Q: What surface does the binder cover on this target, the histone-lysine N-methyltransferase NSD3?

The target sequence is: SNARKIKTEPKQMHEDYCFQCGDGGELVMCDKKDCPKAYHLLCLNLTQPPYGKWECPWHQCDECSSAAVSFCEFCPHSFCKDHEKGALVPSALEGRLCCSEHDPMAP

The starting minibinder is: NPLAEEVRRLLERLGRIDRGRGASPEDIRRFGGYKRMFRMVERMLRERASLRSEEDMEQVRRLLELLRDMVIELIREVERRQ

The two are predicted to dock like this:
Amino acid sequence: SNARKIKTEPKQMHEDYCFQCGDGGELVMCDKKDCPKAYHLLCLNLTQPPYGKWECPWHQCDECSSAAVSFCEFCPHSFCKDHEKGALVPSALEGRLCCSEHDPMAP
Amino acid sequence: NPLAEEVRRLLERLGRIDRGRGASPEDIRRFGGYKRMFRMVERMLRERASLRSEEDMEQVRRLLELLRDMVIELIREVERRQ
């Protein structure tokens, strides 16, 4: 649209790569508002697409079933308010938060 | 950049091993994260204006070295389990 071109319309609503494995292909897309993450069915351990609106695993704490409030920017690890302490650190990549699994500086 | 080329080749090798043997869910997640990090580093290298300071260039080089070492170790881990 004309107005959206002037205001930098995004080419895609969702990422081109699976947030689990990093490869492209046929992806299911998270329906959570403003979440750009997409996944292969097999990476979600699913044999068929989710029904209706579907929220991806990034929105649930790794340690419990509570809503996540802190998010690793490199994989679906995420944490609720009670479990976020010490779980994520700023990375050398523009300060994006990373978990210990993806922190290049971790021992 | 020769180091970036090395990391890319290692990630391609890791992908071939993964497709051939069926990595665990944890391995797949680790691989995906490293691929994502590498894509960011490649973008940073293309955007030379953001890497004009010696400090920025050193941080990118250090990150590439760490990615190389982490991917090498992960390849060894996967091959040892096979």

A: A surface made of loops. The binder's second helix lies across the target's Glu15 to Asp23 stretch, Phe74, Glu101 and His102, while its third helix meets Leu93 and Pro104. Every structure and binding effect here is a computer prediction, not a measurement.

Q: The first round changes the binder's Phe31 to Trp and Lys35 to Thr. What do the originals touch?

A: Phe31 grazes the target's Cys21. Lys35 hydrogen-bonds to that residue's backbone, rests on Gly22 and forms a salt bridge with Asp23. The variant ranks lower and cannot be placed reliably. Threonine's short reach or tryptophan's bulk could be responsible.

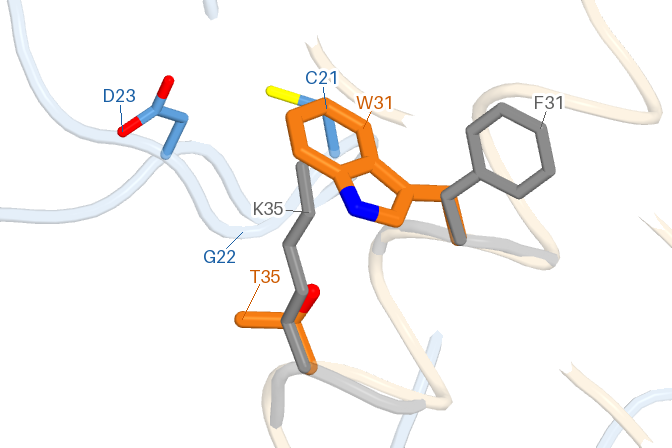
Phe31 to Trp and Lys35 to Thr near Cys21, Gly22 and Asp23, with old side chains gray, new ones orange and target residues blue. Each close-up shows one of several predicted models, with close polar atoms joined by dashes; the text follows the consensus of the predictions, so the two can differ.

Q: What about Ala23 to Leu, in a binder loop with no steady target contact?

A: It scores far below the start, which remains the working design. Its placement is uncertain, and the contacts offer no explanation.

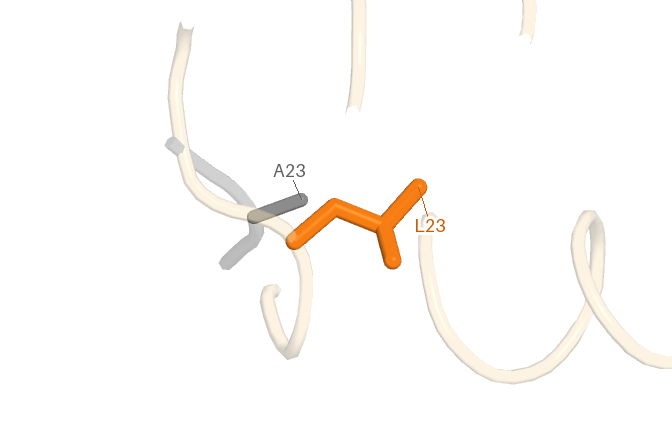
Ala23 to Leu, laid onto the earlier pose, with no target residue close enough to draw.

Q: And Met44 to Glu with Glu73 to Arg?

A: Met44 brushes the target's Leu93, and Glu73 has no regular partner. The pair ranks higher and becomes the working design. Glu44 makes no lasting contact, while Arg73 just reaches the target's Pro104 and Ala106. Positive charge may suit this acidic region, but neither mutation can be credited alone.

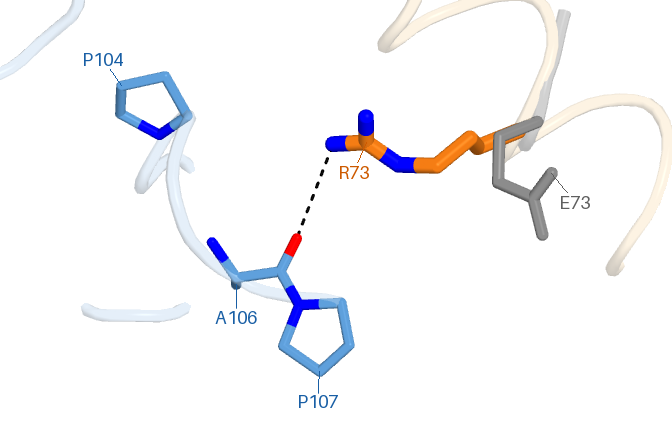
Glu73 to Arg near the target's Pro104 and Ala106, with the old binder laid onto the new pose.

Q: Next come Leu63 to Val and Arg73 to Leu.

A: Leu63 sits against the target's Ala92 and Leu93, and Arg73 has those light contacts. The result is about level, so the working design stays. Valine keeps both partners and Leu73 has none, suggesting that arginine's contacts add little here.

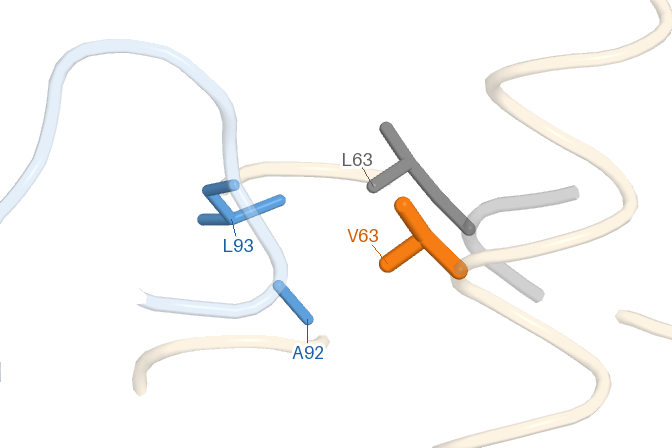
Leu63 to Val beside the target's Ala92 and Leu93.

Q: How about Asp18 to Arg with Val41 to Ala?

A: Asp18, in the first helix, is near the target's similarly charged Asp23, and Val41 skims Leu93. This variant scores far above the working design and replaces it. Arg18 only grazes Asp23, and Ala41 has no steady contact. Relief of charge repulsion is a plausible reason, though the alanine may contribute.

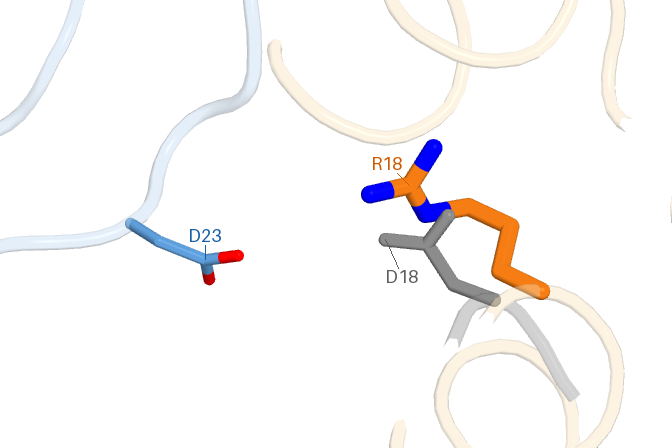
Asp18 to Arg near the target's Asp23.

Q: What happens with Arg29 to Pro?

A: Arg29 lies against the target's Gln20, Cys75 and His77, hydrogen-bonds to His77, pairs with Glu101 and bonds through the backbone to His102. Proline ranks far lower. Only the backbone bond survives, and although the binder's Arg30 picks up Glu101, the lost network probably matters. Proline may also strain the helix.

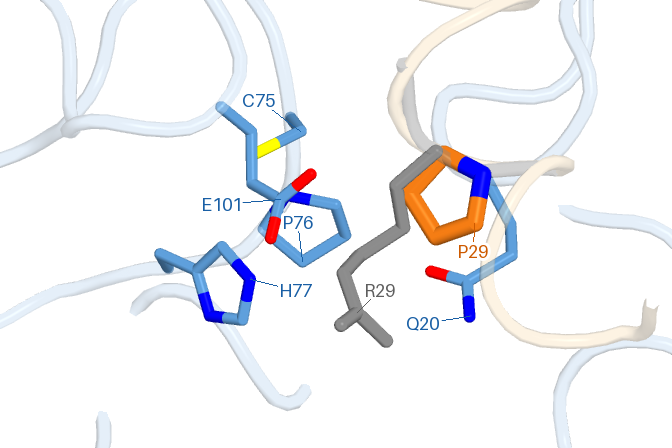
Arg29 to Pro near the target's Gln20, Cys75, His77 and Glu101.

Q: And Tyr34 to Arg with Arg39 to Leu?

A: Tyr34 leans on the target's His102, while Arg39 lies on Tyr17 and hydrogen-bonds to Gly22's backbone. The pair scores far below the working design, with no dependable binding position. Losing either the aromatic ring or the hydrogen bond could explain it.

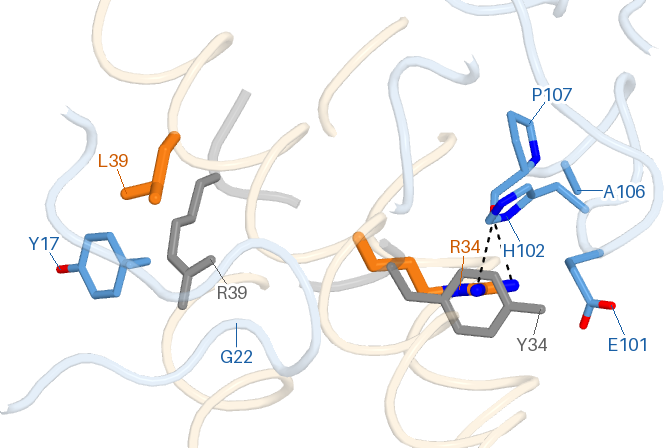
Tyr34 to Arg and Arg39 to Leu near the target's Tyr17, Gly22 and His102.

Q: Suppose Arg30 goes to His and Arg36 to Ile.

A: Arg30 rests on the target's Glu101, with a backbone bond to His102. Arg36 pairs with Glu15, bonds to Glu73's backbone and touches Phe74, close to the positive Lys37. The ranking is far lower. His30 keeps both partners, and Ile36 nestles among Tyr17, Phe19, Gly22 and Phe74. That packing may not repay the loss of two positive charges near acidic residues.

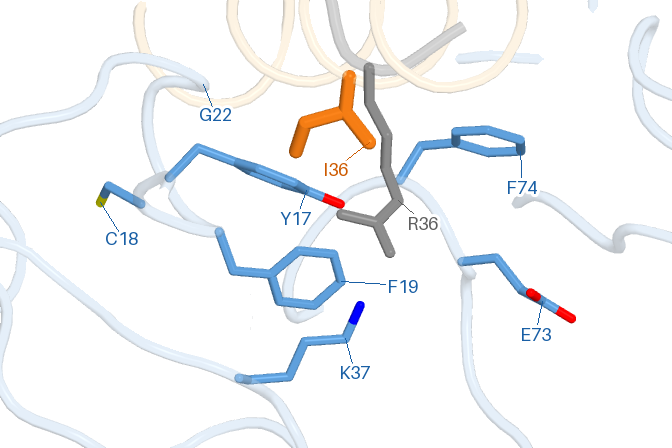
Arg36 to Ile among the target's Tyr17, Phe19, Gly22 and Phe74.

Q: What does Leu66 to Val do?

A: Leu66 contacts the target's Ala92 and Pro104. The score is essentially unchanged, and leucine stays. Valine reaches both residues, so a smaller hydrophobic group seems sufficient.

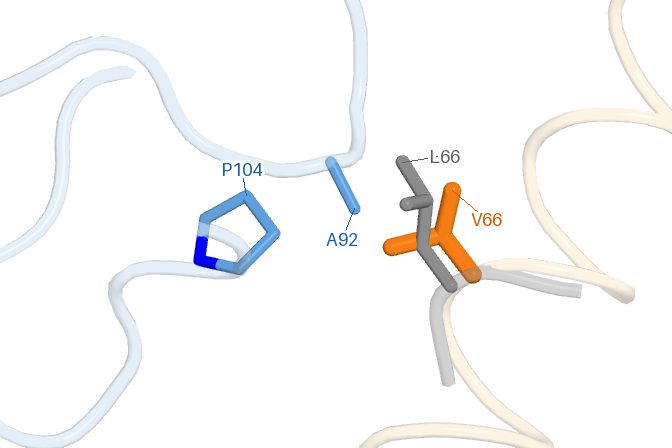
Leu66 to Val beside the target's Ala92 and Pro104.

Q: And Ile28 to Leu?

A: Ile28 fits against the target's Gln20 and Cys21. Leucine ranks lower. It hardly reaches either, suggesting that isoleucine's branching nearer the backbone fills this spot better.

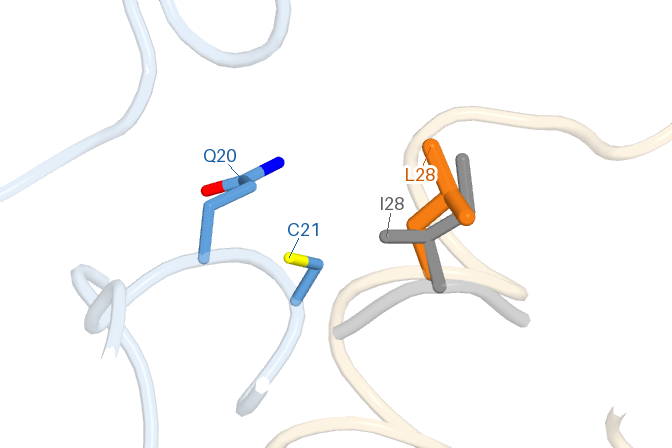
Ile28 to Leu beside the target's Gln20 and Cys21.

Q: Now Arg36 to Glu with Leu66 to Phe?

A: Arg36 holds the target's Glu15, Glu73 and Phe74, and Leu66 touches Ala92 and Pro104. Together the mutations score far below the working design. Glu36 pairs with Lys37 and hydrogen-bonds to Tyr17, but now faces Glu15 with the same charge. Phe66 keeps leucine's partners. The charge reversal is the likelier cause, though extra bulk could also hurt.

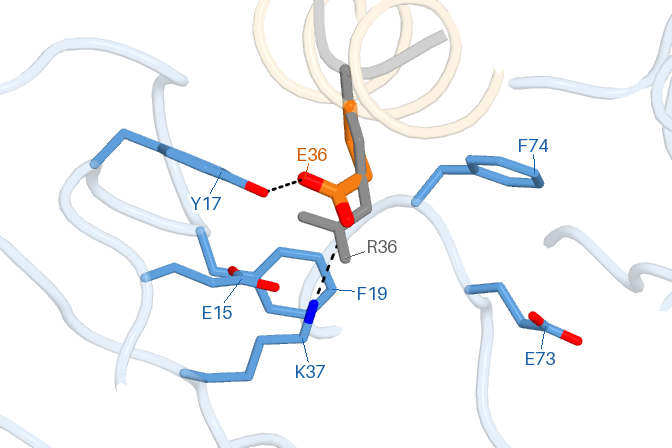
Arg36 to Glu near the target's Glu15, Tyr17 and Lys37.

Q: What about Arg30 to Ser with Arg39 to His?

A: Arg30 meets the target's Glu101 and His102, and Arg39 meets Tyr17 and Gly22. This variant ranks far lower. Ser30 keeps only the His102 backbone bond, and His39 only the Tyr17 contact. Reduced reach and charge at either position may be responsible.

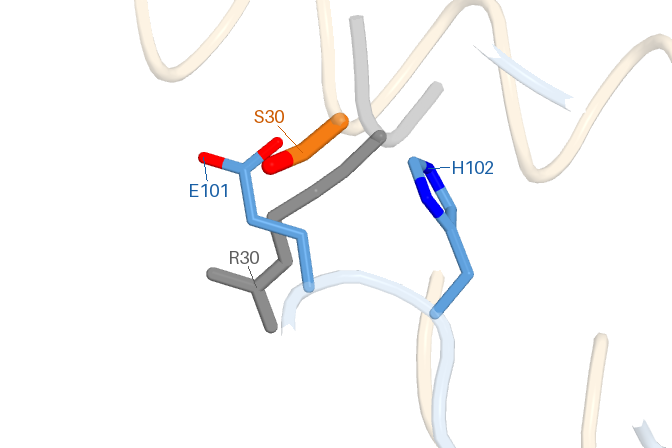
Arg30 to Ser near the target's Glu101 and His102.

Q: And Leu63 to Ile with Arg73 to Gln?

A: Leu63 touches the target's Ala92 and Leu93, while Arg73 by now hydrogen-bonds to Pro104's backbone. The score falls far below the working design's. Ile63 trades Leu93 for Pro104, Gln73 loses contact, and the binder's Glu44 comes near the target's Glu94. Since replacing Arg73 is tolerated in the earlier pairing, a shifted fit may matter more than the lost bond.

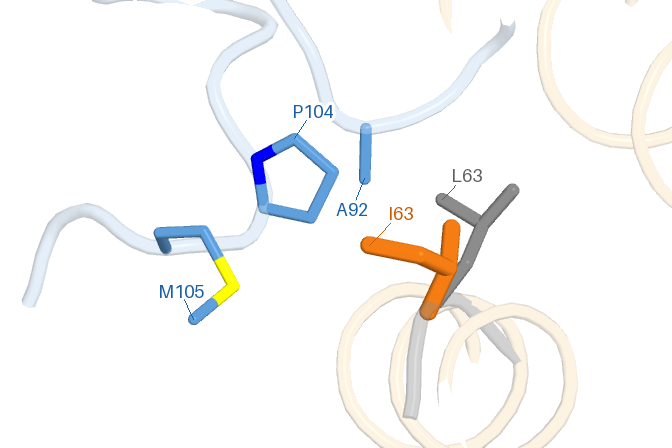
Leu63 to Ile near the target's Ala92 and Pro104, with the old binder laid onto the new pose.

Q: How does Leu63 to Ala fare, at that same contact with Ala92 and Leu93?

A: It ranks higher and becomes the working design. Alanine scarcely touches either residue, but the binder's Gln59 now meets the target's Glu94. A very small side chain may let the third helix settle more comfortably.

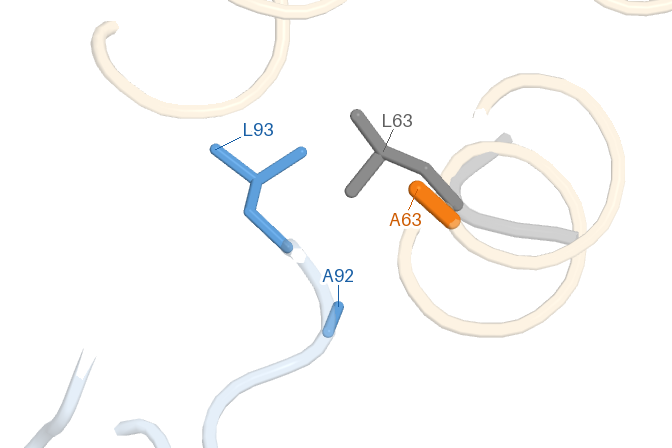
Leu63 to Ala beside the target's Ala92 and Leu93.

Q: And Arg29 to Ala?

A: Arg29 still has its network with the target's Gln20, Cys75, His77, Glu101 and His102. Alanine scores below it. Only faint contacts with Gln20 and His102 remain, though Arg30 again takes up Glu101. Arginine's side chain evidently contributes, and proline's larger penalty may reflect added backbone strain.

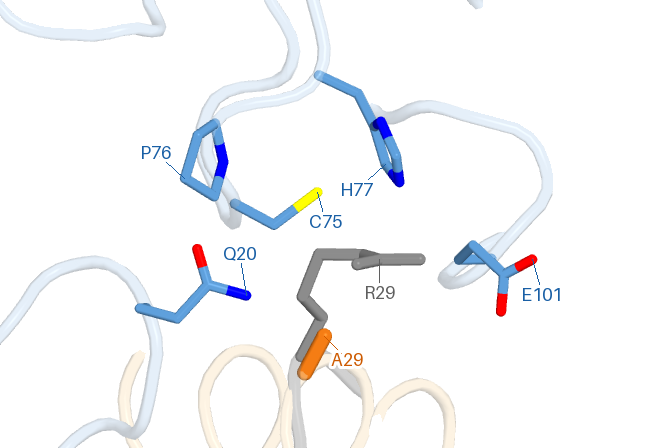
Arg29 to Ala near the target's Gln20, His77 and Glu101.

Q: What of Arg30 to Leu with Gly32 to Gln?

A: Arg30 contacts the target's Glu101 and His102, and Gly32 just skirts Gln20, Cys21 and Gly22. The variant ranks far lower, and its position on the target is unresolved. Glutamine could crowd that loop, or leucine could be a poor neighbor for Glu101.

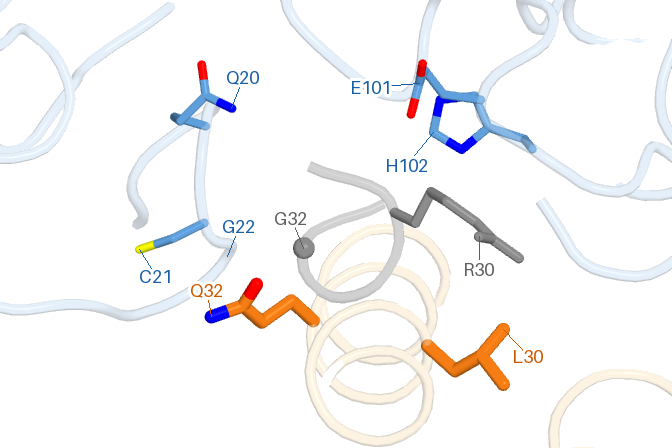
Arg30 to Leu and Gly32 to Gln near the target's Gln20, Cys21, Gly22 and Glu101.

Q: And Met37 to Ile?

A: Met37 lies against the target's Phe74 and His102. Isoleucine scores far below it. It keeps both partners and adds Leu93, but the binder's Arg36 loses its bond to the target's Glu73, and Glu44 approaches Glu94. A stiff, branched side chain may disturb a fit that flexible methionine allows.

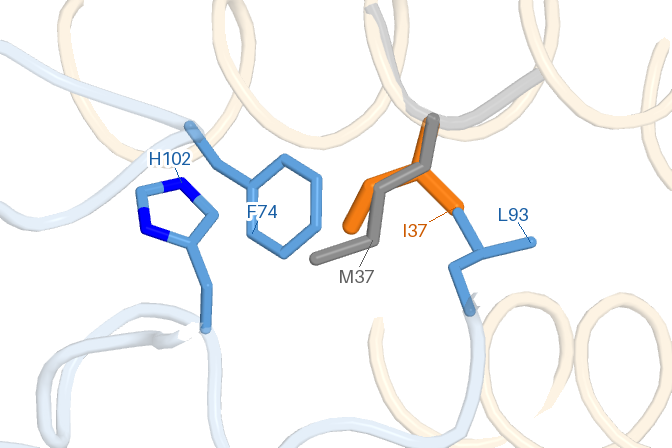
Met37 to Ile among the target's Phe74, Leu93 and His102.

Q: What about Glu26 to Phe with Met70 to Leu?

A: Glu26 touches the target's Glu101 despite their like charges, and Met70 rests on Pro104. The pair ranks lower. Both contacts persist and the repulsion is gone, so the contacts do not explain the drop.

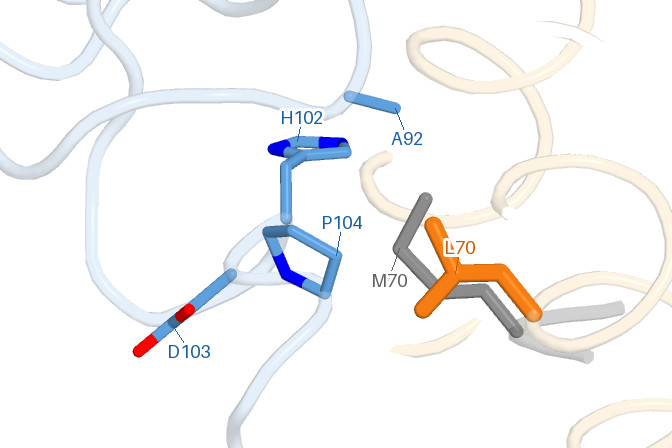
Met70 to Leu near the target's His102 and Pro104.

Q: Which design comes out best?

A: The one carrying Asp18 to Arg, Val41 to Ala, Met44 to Glu, Leu63 to Ala and Glu73 to Arg. It ranks far higher than the start, with a confidently predicted interface.

Its sequence is: NPLAEEVRRLLERLGRIRRGRGASPEDIRRFGGYKRMFRMAERELRERASLRSEEDMEQVRRALELLRDMVIRLIREVERRQ

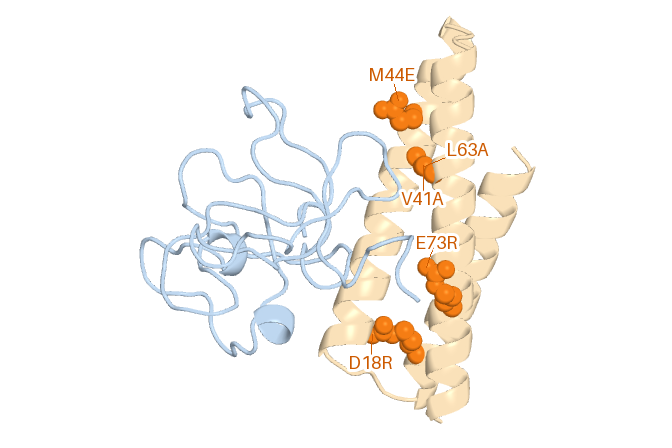
The whole final complex, with the target pale blue, the binder pale orange and side chains that differ from the start as orange spheres.

Q: So what does this target want from a binder?

A: The predictions favor a second helix with long, positive side chains and closely fitted hydrophobic ones. Single mutations support Arg29 by the target's His77 and Glu101, Ile28 against Gln20 and Cys21, and Met37 against Phe74 and His102. Paired mutations suggest, less certainly, keeping Arg30 by Glu101, Tyr34 on His102, Lys35 by Asp23, Arg36 by Glu15 and Arg39 on Tyr17.

On the third helix, they favor alanine at 63 and accept leucine or valine at 66. They argue against proline at 29, leucine at loop position 23, and probably acidic residues facing the target's Glu15 or Asp23. Extra hydrophobic contact is no gain in itself if it disturbs the surrounding polar bonds.